The target was an oligopeptidase from Enterobacteriaceae, possibly just one domain of it: MKNGYRYRYIYEPGCEYAIYQRQSALSEEWDVWETLLDANQRAAHSEFYTLGGLAITPDNTIMALAEDYLSRRQYGLRFRNLESGNWYPELLDNVAPEFVWANDSLTLYYVRKHKKTLLPYQVLAAHDWHSVIAR

The starting binder was a nanobody: QVQLVESGGGLVQAGGSLRLSCAASGFTIIRYPMHWYRQAPGKEREWVAAISPISGITHYADSVKGRFTISRDNAKNTVYLQMNSLKPEDTAVYYCNVVLPFPDFRFEDYWGQGTQVTVSS

Co-folded model of the target and the binder:
Amino acid sequence: MKNGYRYRYIYEPGCEYAIYQRQSALSEEWDVWETLLDANQRAAHSEFYTLGGLAITPDNTIMALAEDYLSRRQYGLRFRNLESGNWYPELLDNVAPEFVWANDSLTLYYVRKHKKTLLPYQVLAAHDWHSVIAR
Amino acid sequence: QVQLVESGGGLVQAGGSLRLSCAASGFTIIRYPMHWYRQAPGKEREWVAAISPISGITHYADSVKGRFTISRDNAKNTVYLQMNSLKPEDTAVYYCNVVLPFPDFRFEDYWGQGTQVTVSS
């Protein structure tokens, strides 16, 4: 349990990838789970897919997601607003799968890879994702 | 406990073949993309091949396409790399790799100890 939520991932029969879900610890509907990511849908139009990371802000409102469609461990970071269900338009490409949210629920620390060697070489910060939503 | 153990490396003449194995324990290989990487002396580690979950779709670095084949035996929980038409530039330590999720959504990167492949001219 993290920040008042329970988390799980499940595999449906015949599916290649997991479905990632959460449930409020305060919920009385213990068999009802919110889907955060269906990796089968994310992979549906690609011959290769790896989920390298999934993290949610401490305030439970934004999900960051590292995905590799290139089979080279060269990830892209995408962000989803969990209150609206909408994806932010930003893509932070050419990143390592290691990233963390700061306690302010606004700042993400992530690592960029060198384009030729695919090795980490720089720690970067990104923040203020809530200002991208039409507020 | 998650573990990856590579084997099958050795010394081989150019044009020869080797088959590497990666025995996995602590997880089921069919559920996760599995990768081979290699690192030559004084060079950065580079990606070589990948096999997708369940469907087993394969991808290769351009430098090895047509010469290397990644495969798996799910009953033995083992991934293979068949290396044919070996060249001196294929000389490297070869590593098996997987990224695994955990219940608290931690994602952990696991590597084997590596197996040395040396291709003499």

The site spanned target strands bearing Tyr7 to Tyr9, Tyr20 and Thr50 to Leu54, and loops bearing Glu16, Phe48, Arg73 and Glu98. Numbering runs sequentially along each chain, without an antibody scheme. All structures and binding outcomes here were computed, not measured. Each trial edited the best design so far, called the parent.

## Trial 1: V99R/F105L

In CDR3, Val99 grazed the target's Gly52 and Arg73, while Phe105 lay against its Tyr7, Arg8, Tyr20, Leu36 and Leu54. For V99R/F105L, the predicted strength of binding grew, and this became the parent. Arg99 formed a salt bridge with the target's Glu98 and a hydrogen bond to its Gly52 backbone. Leu105 kept fewer contacts, so arginine plausibly drove the gain, though it was not tested alone.

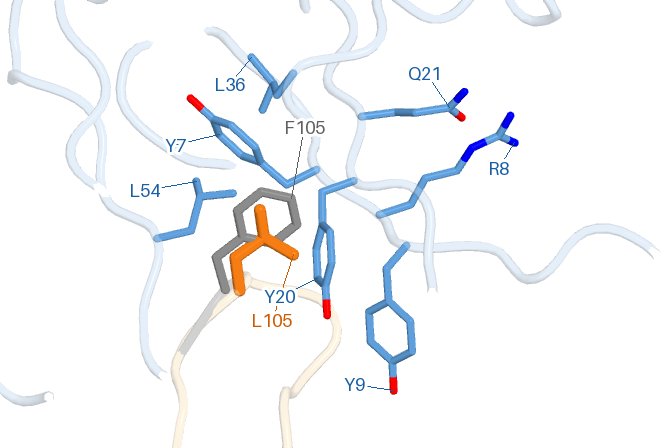
F105L near the target's Tyr7, Tyr20 and Leu54, with the old side chain gray, the new one orange and target residues blue. Each close-up shows one of several predicted models, with close polar atoms joined by dashes; the text goes by what most predictions agree on, which may be fewer bonds.

## Trial 2: H35M

His35 in CDR1 only brushed the target's Phe48 and Ser71. Scoring H35M suggested essentially unchanged binding, and the parent stayed. Methionine reached the target's Arg73, apparently adding little.

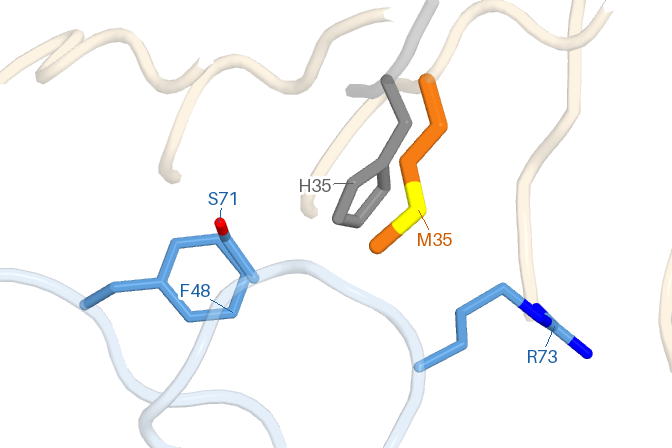
H35M beside the target's Phe48, Ser71 and Arg73.

## Trial 3: H59A

His59 in CDR2 rested on the target's Phe48. With H59A, affinity was expected to stay put, so the edit was dropped. Alanine gave up that contact, but the binder's Ser52 picked up Phe48, perhaps compensating.

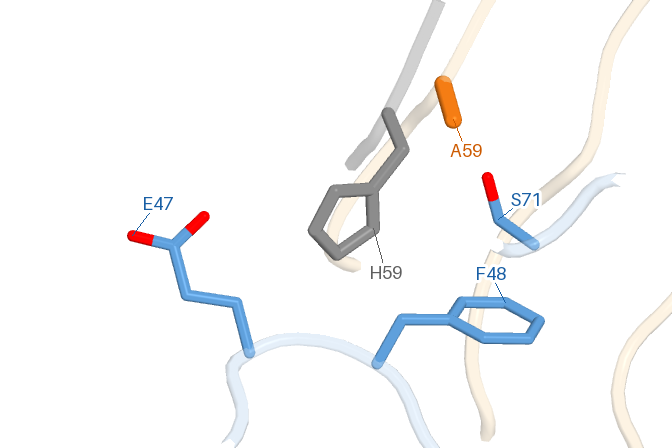
H59A near the target's Glu47, Phe48 and Ser71.

## Trial 4: P101V

Pro101 in CDR3 sat against the target's Tyr9. P101V seemed to leave predicted affinity higher, and it was kept. Valine held that contact and recovered a backbone hydrogen bond to Tyr9 seen in the starting design. Removing proline's ring may have let the loop settle better against the strand.

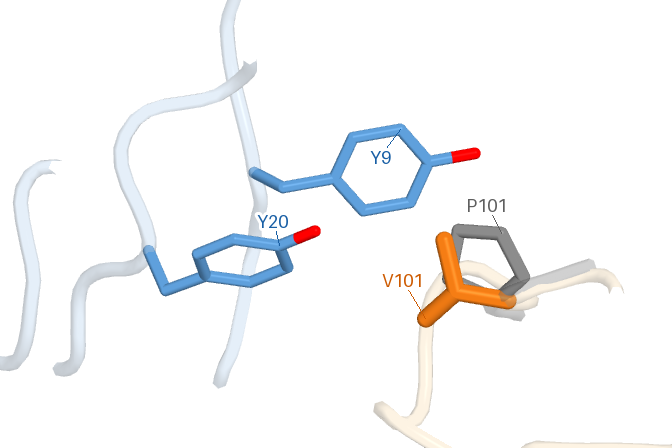
P101V with the target's Tyr9 and Tyr20.

## Trial 5: R31F/P33R

In CDR1, Arg31 touched the target's Tyr11, and Pro33 its Phe48 and Thr50. The binder was altered by R31F/P33R, and its predicted grip loosened drastically. No reliable complex emerged, and the parent stood. Arginine may have been too long for proline's space, but either edit could have been responsible.

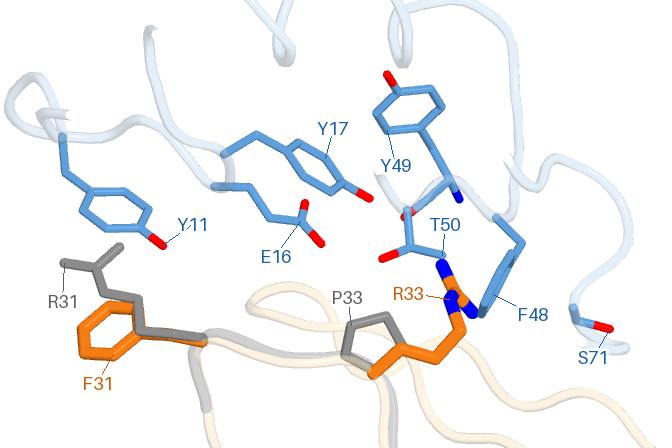
R31F/P33R laid onto the parent's pose, near the target's Tyr11, Phe48 and Thr50.

## Trial 6: P33L/N97W

Pro33 met the target's Phe48 and Thr50, while Asn97 in CDR3 hydrogen-bonded to its Arg73. For P33L/N97W, modelled binding strength shrank, and both edits were discarded. Leu33 made only glancing contact, and Trp97 touched Arg73 without the hydrogen bond. The framework's Trp47 also lost its bond to the target's Ser71 backbone, suggesting that added bulk had shifted the binder.

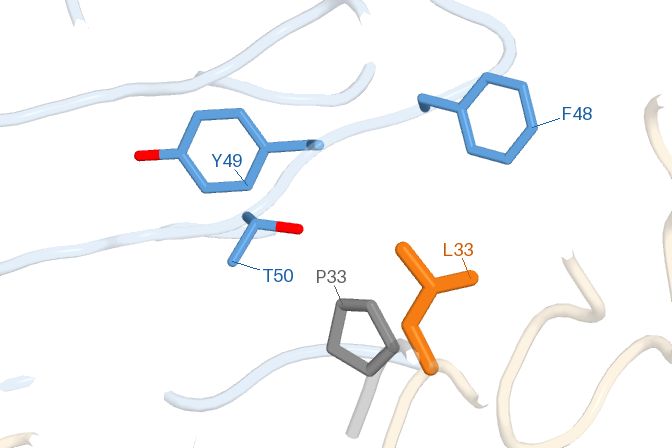
P33L beside the target's Phe48, Tyr49 and Thr50.

## Trial 7: A50L/F107L

Ala50 in CDR2 skimmed the target's Phe48 and Ser71, and Phe107 in CDR3 covered its Leu51, Gly52, Gly53 and Leu54. Scoring A50L/F107L suggested much poorer binding, so the parent remained. The binder could not be placed with confidence. Glycines expose a flat stretch of backbone that probably suited a ring, though crowding by Leu50 was also possible.

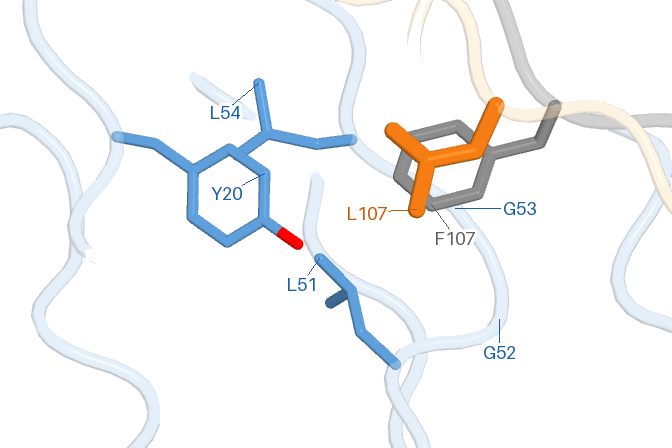
F107L with the target's Tyr20 and Leu51 to Leu54.

## Trial 8: S52R/L105Y

Ser52 in CDR2 lay just within reach of the target's Glu16, Glu47 and Phe48, while Leu105 touched its Tyr7 and Tyr20. With S52R/L105Y, predicted affinity held about level, and neither edit was retained. Arg52 formed a salt bridge with Glu16, and Tyr105 hydrogen-bonded to the target backbone at Arg8 and Gln21. Contacts lost by the binder's Pro33, His35 and His59 may have offset these additions.

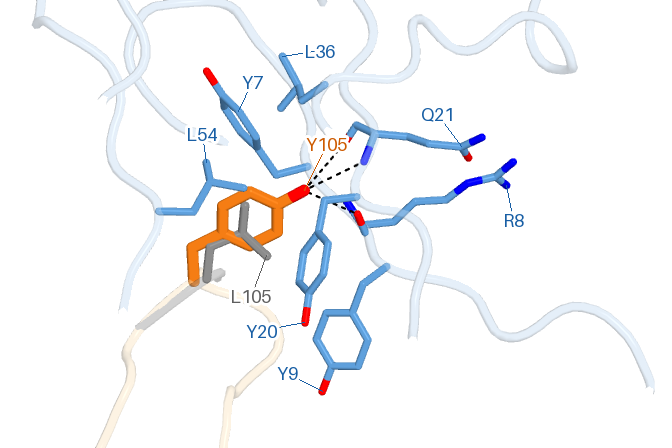
L105Y among the target's Tyr7, Arg8, Tyr20 and Gln21.

## Trial 9: R31L/F102L/F107R

Arg31 leaned on the target's Tyr11, Phe102 in CDR3 grazed its Tyr9, and Phe107 covered its glycine-bearing strand. R31L/F102L/F107R appeared to leave computed affinity far lower, and was set aside. There was no trustworthy pose to inspect. Replacing Phe107's ring was again a suspect, but so was removing Arg31.

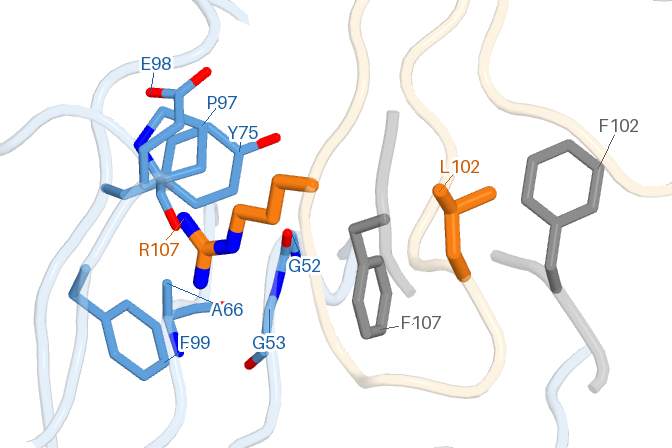
F102L/F107R laid onto the parent's pose, near the target's Gly52, Gly53 and Glu98.

## Trial 10: I29F/R99L

Ile29 in CDR1 had no steady target contact, whereas Arg99 engaged the target's Gly52, Pro97 and Glu98. After I29F/R99L, the modelled grip was much looser, and the parent was unchanged. Phe29 made no steady contact either. Leu99 still touched Gly52 but could supply neither the salt bridge nor the hydrogen bond, the likely cause.

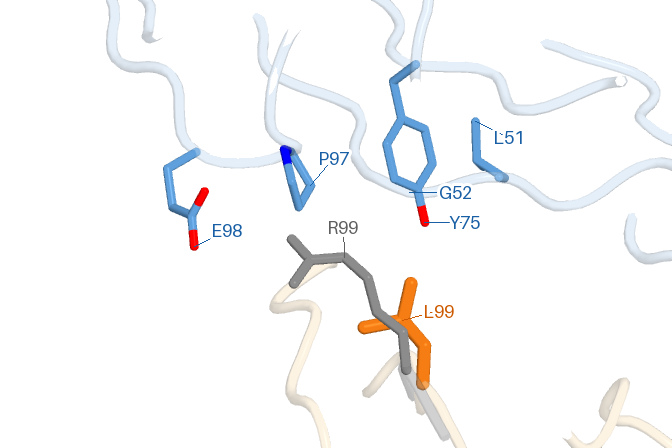
R99L near the target's Gly52, Pro97 and Glu98.

## Trial 11: P33T/N97D/L105V

Pro33 rested on the target's Phe48 and Thr50, Asn97 bonded to its Arg73, and Leu105 met its Tyr7 and Tyr20. For P33T/N97D/L105V, predicted binding strength grew, making this the parent. Thr33 kept Phe48 and added a hydrogen bond to Thr50, Asp97 formed a salt bridge with Arg73, and Val105 also reached the target's Arg8 and Leu54. Compact side chains with matching chemistry seemed to suit these spots, although their individual shares were unknown.

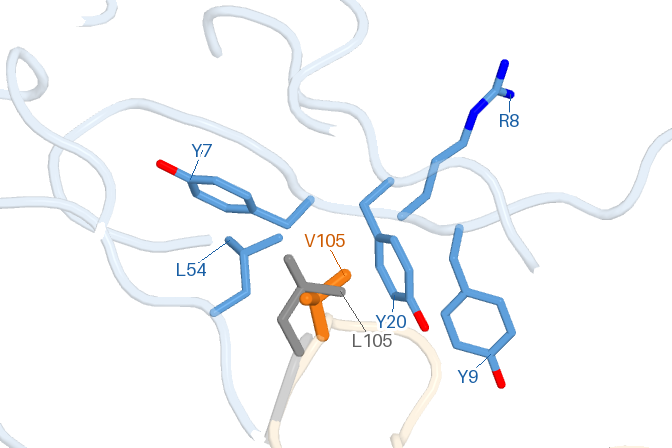
L105V among the target's Tyr7, Arg8, Tyr20 and Leu54.

## Trial 12: R31A/F102I/D109L

Arg31 contacted the target's Tyr11 and Cys15 backbone, and Phe102 brushed its Tyr9. Asp109 in CDR3 paired with the target's Arg73 but lay near its like-charged Glu98. Scoring R31A/F102I/D109L suggested far poorer binding, so nothing was carried forward. No dependable pose was found. Losing a salt bridge and Arg31's contacts may have outweighed any relief from repulsion.

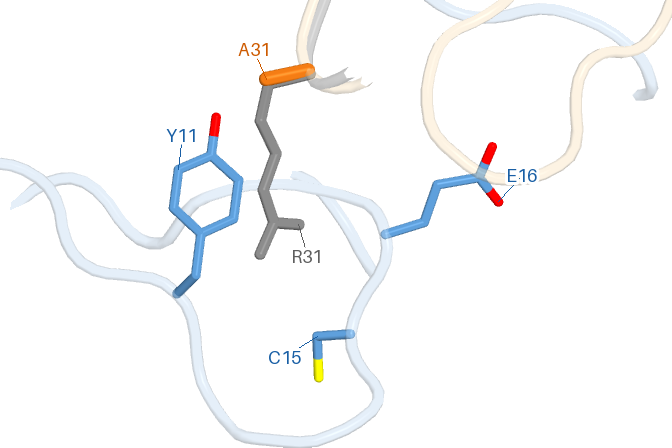
R31A laid onto the parent's pose, beside the target's Tyr11, Cys15 and Glu16.

## Trial 13: S55T/D97S/P103L

Ser55 in CDR2 hydrogen-bonded to the target's Glu16, Asp97 paired with its Arg73, and Pro103 in CDR3 skimmed its Tyr7 to Tyr9. With S55T/D97S/P103L, affinity was expected to fall sharply, and the parent stayed. Thr55 lost the bonds to Glu16, and Ser97 offered Arg73 only an uncharged hydrogen bond. Leu103's new packing against Tyr9 apparently could not make up for weakening both polar anchors.

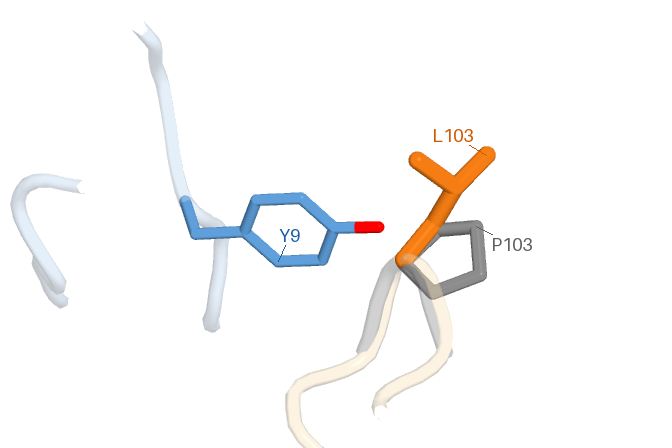
P103L next to the target's Tyr9.

## Trial 14: P53F/V105S

Pro53 in CDR2 touched the target's Tyr17, and Val105 nestled by its Tyr7, Tyr20 and Leu54. P53F/V105S seemed to leave predicted affinity much lower, and was dropped. The complex could not be modelled convincingly. Phenylalanine might have crowded CDR2, or serine might have been too small and polar for valine's patch.

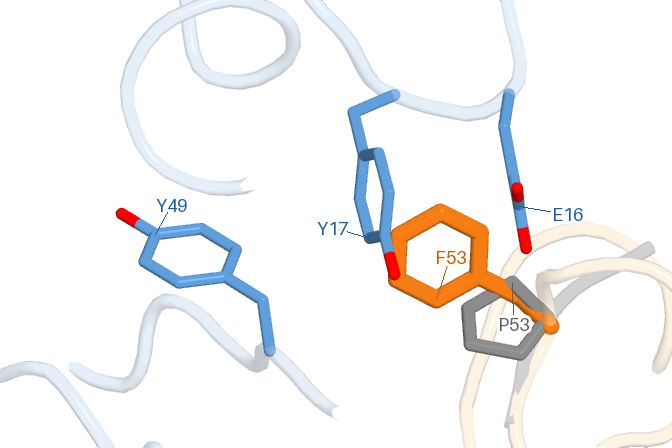
P53F laid onto the parent's pose, near the target's Glu16, Tyr17 and Tyr49.

## Trial 15: I54K/V98W

Ile54 in CDR2 lay against the target's Glu16, while Val98 in CDR3 made no lasting target contact. Altered by I54K/V98W, the binder had a far looser computed grip, and the parent stood. No credible pose remained, so contacts could not explain the result. Tryptophan may have disturbed the base of CDR3.

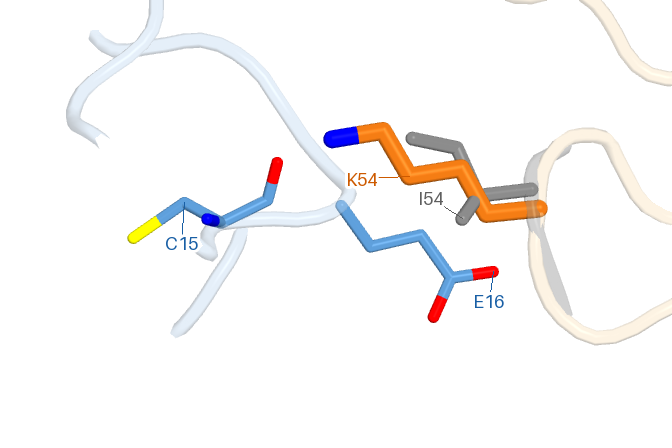
I54K laid onto the parent's pose, beside the target's Cys15 and Glu16.

## Trial 16: I54T/V101E

Ile54 touched the target's Glu16, and Val101 held its Tyr9 through packing and a backbone hydrogen bond. For I54T/V101E, predicted binding strength shrank, and the pair was discarded. Yet Thr54 gained a backbone hydrogen bond to Glu16, and Glu101 bonded to the target's Tyr20. The cost of burying a charge among tyrosines may have contributed, as may the lost contact between the binder's Pro53 and the target's Tyr17.

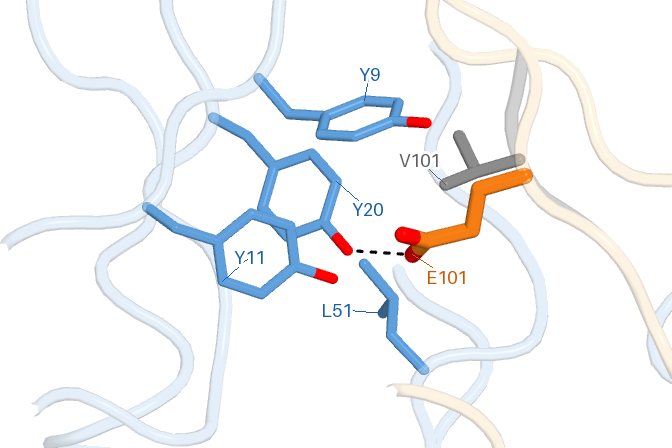
V101E among the target's Tyr9, Tyr11, Tyr20 and Leu51.

## Trial 17: I29F/I57V

Ile29 had no steady partner on the target, and Ile57 in CDR2 rested on the target's Glu47. Scoring I29F/I57V suggested about the same binding, so the parent was kept. Valine preserved the Glu47 contact, and Phe29 again stayed off the interface. Tolerance of I29F here pointed to R99L as the damaging edit in trial 10.

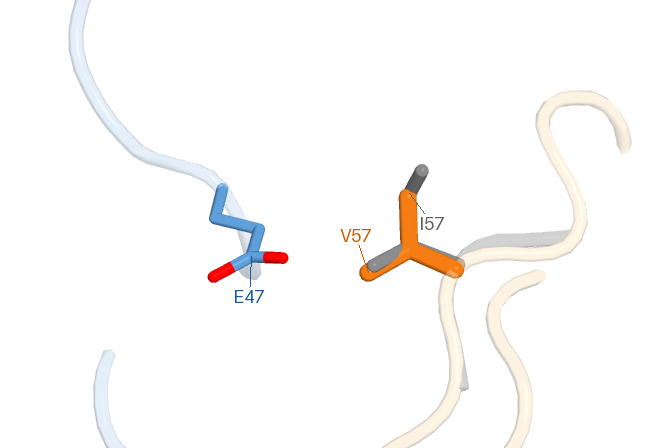
I57V beside the target's Glu47.

## What the predictions favor

The best design came from trial 11 and carried P33T/N97D/V99R/P101V/F105V: QVQLVESGGGLVQAGGSLRLSCAASGFTIIRYTMHWYRQAPGKEREWVAAISPISGITHYADSVKGRFTISRDNAKNTVYLQMNSLKPEDTAVYYCDVRLVFPDVRFEDYWGQGTQVTVSS

It was predicted to bind far better than the start, with moderate confidence in the modelled interface.

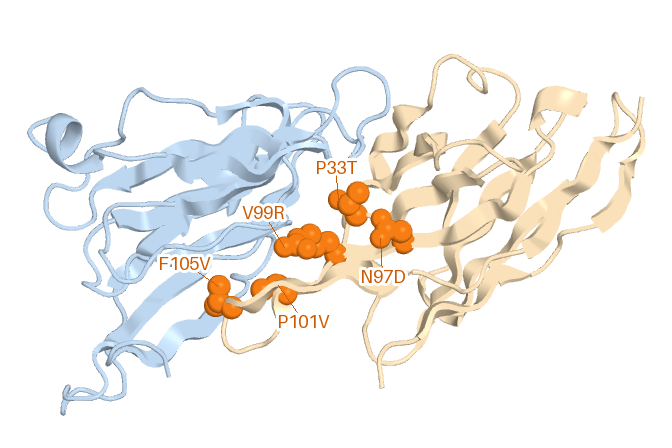
The final complex, with the target pale blue, the binder pale orange and side chains that differ from the start as orange spheres.

The predictions favored matching the target's charges: binder Arg99 for its Glu98, and Asp97 and Asp109 for its Arg73. They also favored compact hydrophobic residues at binder positions 101 and 105, against the target's tyrosines, and small hydroxyl-bearing ones at 33 and 55, for its Thr50 and Glu16. The binder's Phe107, over the glycine-bearing strand, and Arg31, by the target's Tyr11, looked worth keeping, although neither was changed alone.

Binder positions 29, 35, 57 and 59 tolerated the substitutions tried. The designs predicted to bind worse, all with multiple edits, argued against removing salt bridges, adding bulk at binder positions 33, 50, 53, 97 or 98, and placing a charge at 101. Extra hydrogen bonds alone did not ensure better predicted binding.